# Side-chain changes in a minibinder against 4-amino-4-deoxychorismate lyase

The target was 4-amino-4-deoxychorismate lyase from Bacteroidota.

Target sequence: MSLLFETISIRDGLAEHLPWHQDRMESSMRALLGKKPDFTLSEIIRVPPEARQGHFRCRIDYDTEISKIDFQRYHLKEINTLKMIDDHEIDYSFKYSNRDRIDELFAMRGFADDILIIRNGFITDTSTANIIFLDGRRWLTPSQPLLEGTCRARLLDLGIIHETRIKSSDLPQFKEAKLINAMRKPEYSAAIPVKNIAY

Starting binder sequence: MDVDEYLELIKEFPPREQRMLERALADIQVQLAQIADDYSPEELDRMMAKGLARELAAYGLLDYDEDDDGDFDFDDLLRRLRRRLR

Predicted structure:
């Protein structure tokens, strides 16, 4: 099992937002392995014929080199409820292939569609996505997420979302939330009423 | 397909967006080259145009609706960009 992975949106045979994925891979390899990739995603991703129509998820497993590239048809599932779960010691600052702790927390969701991980009283991420909150005028995102997602990075760079520290106790200040990741663009994500986010 | 006009038009965007769109174009060209034998020139034109439109839409620089644009081609992309920039 490789140390890291990437999840890349494939739409009608084309991988989307490759520069952001390439930049994250470079940053992760530099930080964890002291190396720079000798591969370029646009050159090594060959989309197979069965993944050239519609929306697919491309998973790339890697460390110093790419060990596996998989394509799977993607259907966006609606997430309407989140169960808040405390974990003060969780660390997932890189997109590790090993997700055991996140999976343990996800199993505690009960009837909710997903979890929202609370670290030292502060909101971080769901099991698979960063989160943004509407405060009346602006979209705000936790300044200390669990994982620095590529979509999150892109929206910050464009000035569409803004970082702030968000406590679980701050939730009543917001109207709604949206989940964002490489497969979940904010323009297509359903809003989650804040009342649907609870312990 | 007039890639030179595309490159000229995106110079009107802020430098960061321009640079990212140039990277996106290069990435799409490399990706399409790997599968080009499977498609007609017209199909490749549409794939290029749609890929760029999605990237532009992601930056809020173009309105693009996946469901309504089945015949969208590179001439359509350029036409929308010219309209946007006027």
């Amino acid at each position: 099992m490789s140390l890291l992975f990437e999840t890349i949106s494939i739409r009608d045979g084309l991988a989307e937002h490759l520069p952001w994925h390439q930049d994250r891979m470079e940053s992760s390899m530099r930080a964890l392995l002291g190396k720079k990739p000798d591969f370029t995603l646009s050159e090594i991703i060959r989309v197979p014929p069965e993944a050239r129509q519609g929306h697919f998820r491309c998973r790339i497993d890697y460390d110093t080199e790419i060990s596996k590239i998989d394509f799977q048809r993607y259907h966006l599932k609606e997430i309407n409820t989140l169960k808040m779960i405390d974990d003060h010691e969780i660390d997932y600052s890189f997109k590790y292939s090993n997700r055991d702790r996140i999976d343990e927390l996800f199993a505690m969701r009960g009837f909710a569609d997903d979890i929202l991980i609370i670290r030292n009283g502060f909101i971080t991420d769901t099991s698979t996505a960063n989160i943004i909150f509407l405060d009346g005028r602006r979209w705000l995102t936790p300044s200390q997420p669990l994982l620095e997602g590529t979509c999150r990075a892109r929206l910050l760079d464009l000035g569409i979302i803004h970082e702030t520290r968000i406590k679980s106790s701050d939730l009543p200040q917001f109207k709604e939330a949206k989940l964002i990741n490489a497969m979940r663009k904010p323009e297509y994500s359903a809003a989650i009423p804040v009342k649907n986010i609870a312990y | 397909m007039d890639v030179d006009e595309y490159l000229e038009l995106i110079k009107e965007f802020p430098p960061r967006e321009q640079r990212m769109l140039e990277r996106a174009l290069a990435d799409i060209q490399v990706q399409l080259a790997q599968i080009a034998d499977d498609y007609s020139p017209e199909e490749l034109d549409r794939m290029m145009a749609k890929g760029l439109a999605r990237e532009l839409a992601a930056y809020g620089l173009l309105d693009y609706d996946e469901d309504d644009d089945g015949d969208f081609d590179f001439d359509d992309l350029l036409r929308r960009l010219r309209r946007r920039l006027r």

All structures and outcomes below were predicted by a model rather than measured, and real binding may differ.

Step 1. The change R54Q, in the binder's third helix, replaced an arginine that formed a salt bridge with target D12 and lay against the like-charged target R11. It was predicted to impair binding, and the starting design was kept. Glutamine still touched R11 but lost the bridge, while binder Q34 lost hydrogen bonds to the target backbone. The attraction to D12 probably outweighed any repulsion from R11.

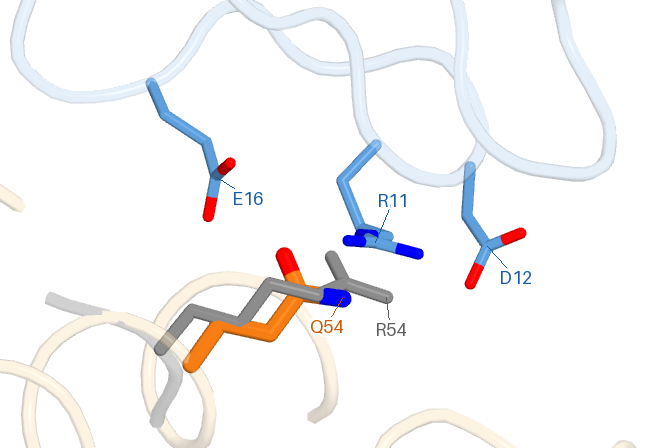
R54Q, with the old side chain in gray, the new one in orange and target R11, D12 and E16 in blue. Throughout, dashed lines are the polar contacts of just the one model drawn; some don't hold up in repeat predictions, and the text doesn't count them.

Step 2. Binder I35, in the second helix, rested against target R52. With I35M, predicted binding was about the same, and the change was not kept. Methionine also reached R52, suggesting that this contact did not require a branched side chain.

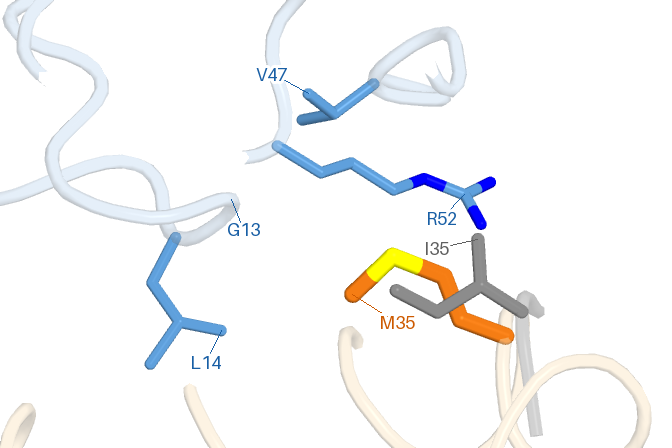
I35M near target G13, L14, V47 and R52.

Step 3. R16I removed a second-helix arginine that met target D157 through a salt bridge and a hydrogen bond to its backbone. The predicted effect was neutral, and arginine stayed. Isoleucine only grazed D157, although binder M20 now touched that residue. The bridge appeared dispensable, or else the new contact compensated for it.

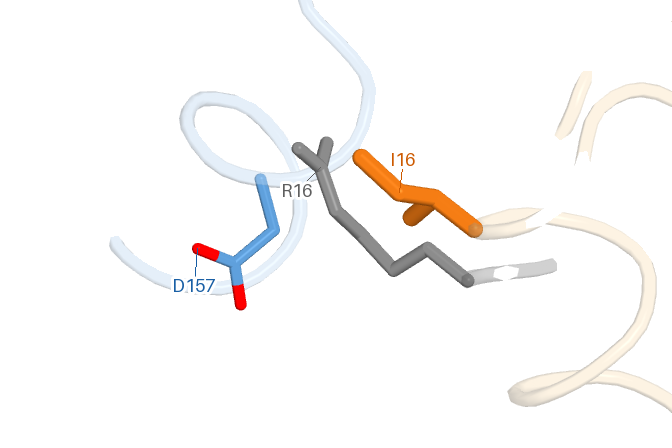
R16I beside target D157.

Step 4. Q31W altered the middle of the second helix, where glutamine touched target L14, A15 and S42 and hydrogen-bonded to the A15 backbone. The predicted loss was large, and the change was discarded. The variant could not be placed reliably on the target. Tryptophan was probably too bulky for this site and unable to reproduce the amide's hydrogen bond.

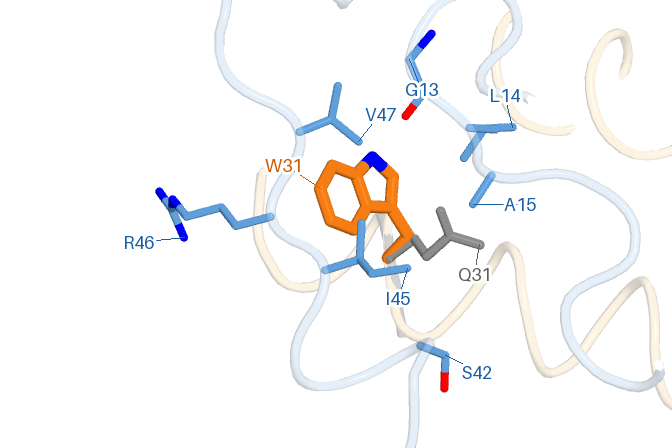
Q31W laid onto the earlier design's pose, among target residues including L14, A15 and S42.

Step 5. L32R put a charged residue in place of the next leucine along the helix, which lay against target L14. This variant was predicted to bind far worse and was dropped. Arginine found no lasting partner on the target, though binder R54 gained a salt bridge with target E16. The likely cost was the loss of hydrophobic contact between the two leucines.

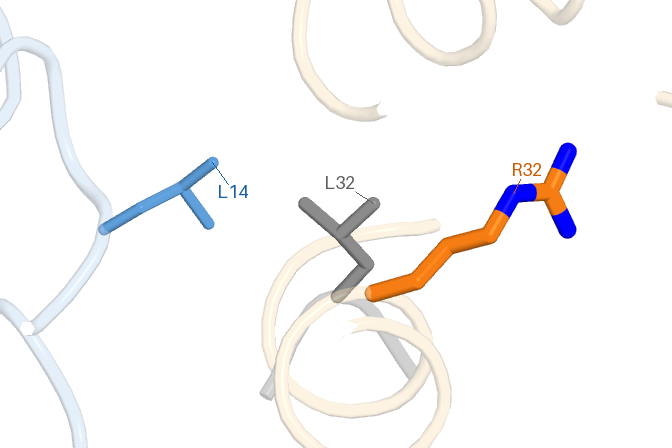
L32R beside target L14.

Step 6. Binder V30, also in the second helix, contacted target S42 and E43. The predicted effect of V30S was negative, so valine remained. Serine reached only S42, and binder Q34 lost its hydrogen bond to that residue's backbone. New contacts from binder I35 and D38 to target R46 apparently did not make up for the reduced packing.

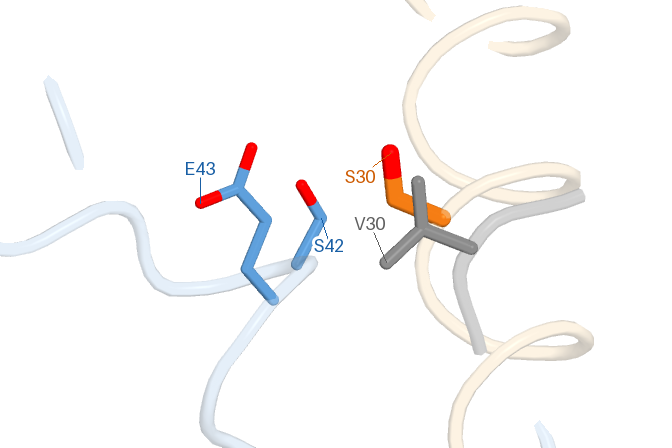
V30S near target S42 and E43.

Step 7. A24S added a hydroxyl to a second-helix alanine that had no consistent contact with the target. It was predicted to improve binding and was carried forward in the best design so far. Serine brushed target P19, and binder R54 gained a salt bridge with target E16. That bridge had also appeared with L32R, so these contacts offered no firm explanation.

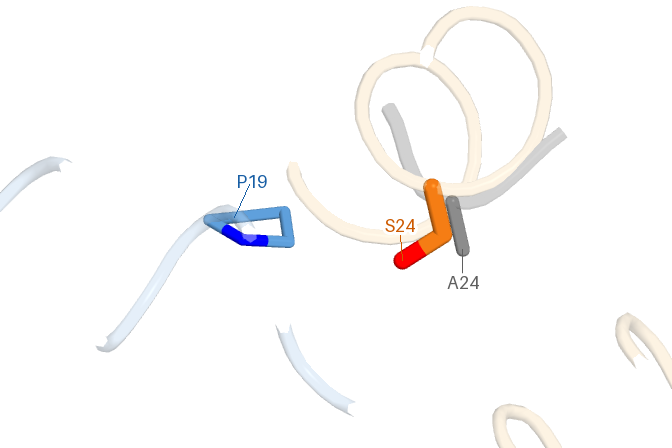
A24S beside target P19.

Step 8. E17S shortened a glutamate early in the second helix that was only in marginal contact with target L158. The result was a predicted gain, and the design carrying A24S+E17S became the best design so far. Serine touched L158 just as lightly. Removing a negative charge near that leucine and the acidic target D157 may have helped, but the contacts themselves showed no cause.

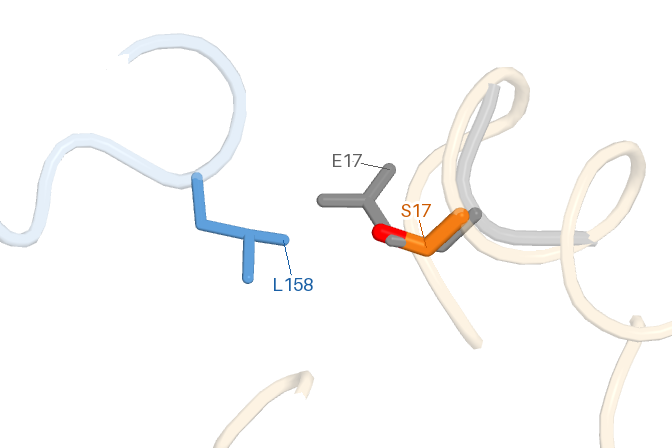
E17S beside target L158.

Step 9. D4E lengthened an acidic residue of the first helix that did not engage the target. Predicted binding was essentially unchanged, and aspartate was retained. Glutamate likewise found no partner, as expected for a position away from the interface.

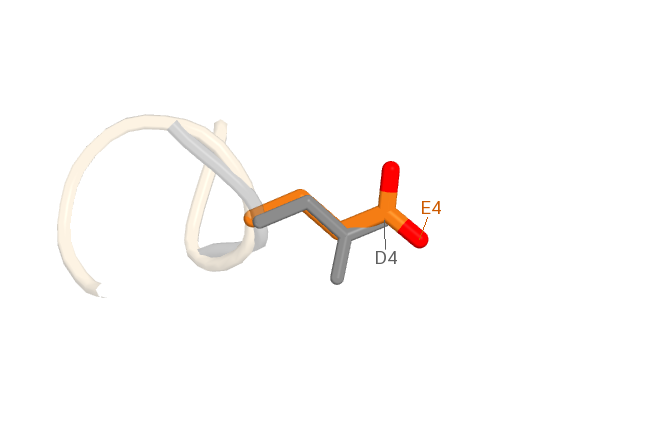
D4E, with no target residue close enough to be drawn.

Step 10. Y59N replaced a third-helix tyrosine that hydrogen-bonded to target W20 and leaned against target R154 and L158. The variant was predicted to bind worse and was set aside. Asparagine kept only the L158 contact, and binder R23 lost a hydrogen bond to the backbone of target P19. A short, polar side chain probably covered too little of this largely nonpolar patch.

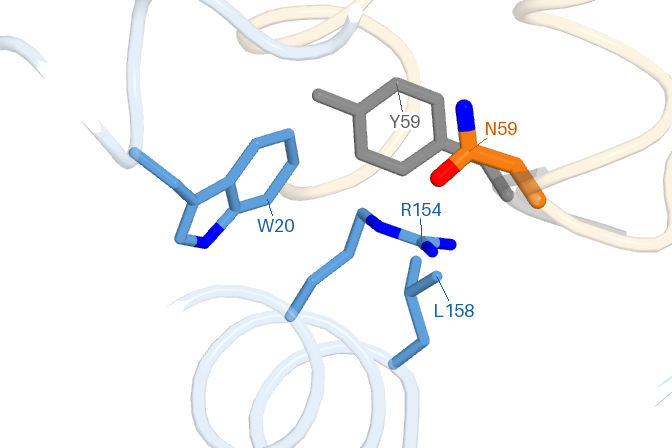
Y59N near target W20, R154 and L158.

Step 11. Binder R23, in the second helix, lay against target P19, hydrogen-bonded to its backbone and formed a salt bridge with target D23. R23Y was predicted to impair binding severely and was rejected. Tyrosine made only glancing contact with P19, and binder Y59 lost its hydrogen bond to target W20. A rigid, neutral ring presumably could not supply the charge and flexible reach of arginine.

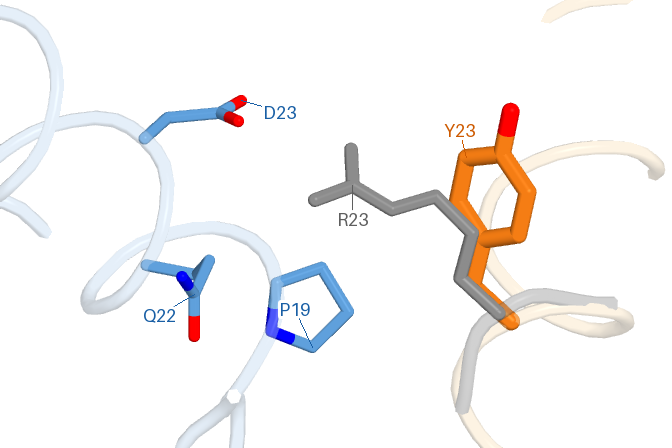
R23Y near target P19, Q22 and D23.

Step 12. E12R reversed the charge of a first-helix residue that had no stable partner on the target. No appreciable difference in binding was predicted, and the change was left out. Arginine also stayed clear of the target, suggesting that charge mattered little here.

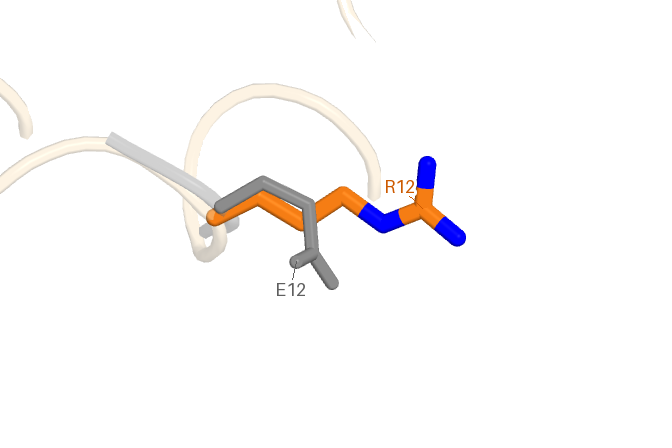
E12R, with no target residue within drawing distance.

Step 13. A58E introduced an acid into the third helix, where alanine had hydrogen-bonded through its backbone to target R154. The predicted effect was negative, and alanine stayed. Glutamate formed salt bridges with target R154 and K185 and a hydrogen bond with target H17. However, binder E55 lost its hydrogen bonds to H17, and binder R23 lost its bond to the target P19 backbone. The new interactions seemed to displace more valuable ones.

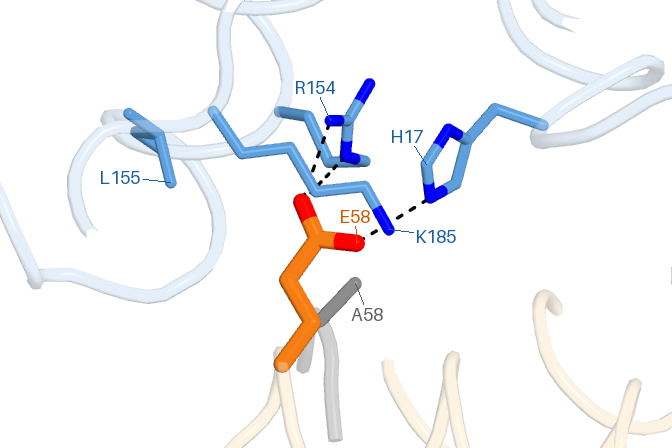
A58E among target H17, R154, L155 and K185.

Step 14. D27E extended by one methylene group a second-helix aspartate that touched target L18 and S42 and hydrogen-bonded to the latter. A large predicted loss followed, and the change was discarded. Glutamate contacted target L18, P19 and S42 without that hydrogen bond, and binder R23 lost its bond to the P19 backbone. The longer side chain probably crowded a closely fitted site.

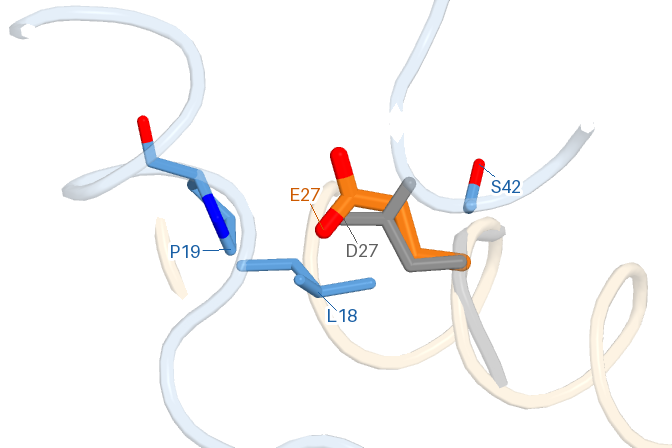
D27E near target L18, P19 and S42.

Step 15. I35V trimmed the isoleucine that rested against target R52. The variant was predicted to bind about as well as the best design so far and was not adopted. Valine preserved the contact, although binder Y39 no longer touched R52 and binder Q34 lost its backbone hydrogen bond to target R46. Together with I35M, this suggested a position tolerant of different hydrophobic shapes.

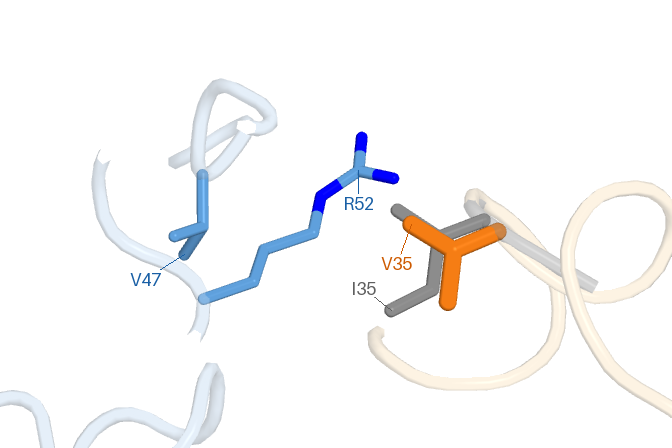
I35V near target V47 and R52.

Step 16. D27A removed the carboxylate from the aspartate that touched target L18 and hydrogen-bonded to target S42. The predicted effect was neutral, and aspartate remained. Alanine contacted only L18, so neither the charge nor the hydrogen bond appeared essential. This supported excess length as the reason for the predicted loss with glutamate.

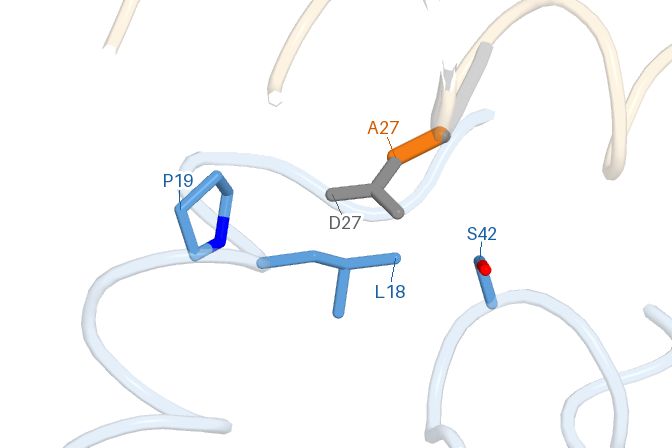
D27A near target L18, P19 and S42.

Step 17. M48L exchanged hydrophobic residues at a third-helix position where methionine made no persistent target contact. Predicted binding stayed level, and the change was not carried forward. Leucine did not engage the target either, and the binder apparently accommodated both residues.

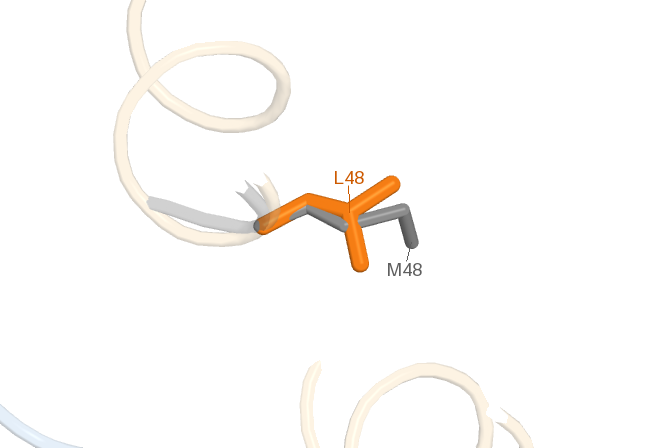
M48L, with no target residue near enough to be shown.

Step 18. Y59M substituted a flexible, nonpolar side chain for the tyrosine that hydrogen-bonded to target W20 and touched target R154 and L158. Binding was predicted to be about the same, and tyrosine was kept. Methionine lay against W20 and L158 without a hydrogen bond. Set beside Y59N, this implied that nonpolar coverage mattered more than the hydroxyl.

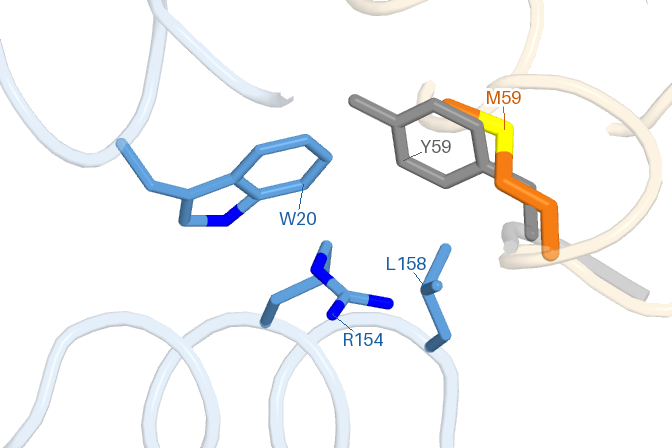
Y59M near target W20, R154 and L158.

The best design overall carried E17S+A24S. It was predicted to bind far better than the starting design, and its interface was modelled with confidence.

Final binder sequence: MDVDEYLELIKEFPPRSQRMLERSLADIQVQLAQIADDYSPEELDRMMAKGLARELAAYGLLDYDEDDDGDFDFDDLLRRLRRRLR

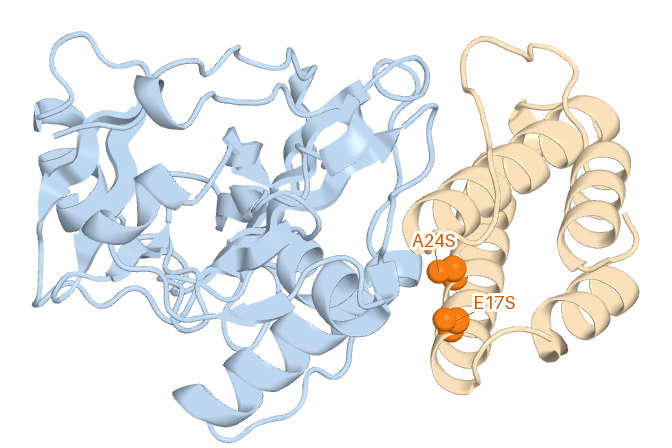
The final complex, with the target in pale blue, the binder in pale orange and the side chains changed by E17S+A24S as orange spheres.

The predictions favored an interface carried by the binder's second and third helices. On the second, they favored arginine at 23 for target P19 and D23, glutamine at 31 for the target A15 backbone, valine at 30 against target S42 and E43, and leucine at 32 against target L14. Position 27 suited a short side chain, either aspartate or alanine. Serine was preferred at 17 and 24, although the contacts did not establish why. On the third helix, the predictions favored arginine at 54 for target D12, alanine at 58, which left binder E55 bonded to target H17, and a sizeable, mostly nonpolar residue at 59 for target W20 and L158.

Binder positions 4, 12, 16, 35 and 48 tolerated the changes tried, without predicted benefit. The changes to avoid, according to the predictions, were added bulk at 27 or 31, loss of the arginine at 23 or 54, small polar residues at 30 or 59, a charge at 32, and glutamate at 58, even though it formed new salt bridges.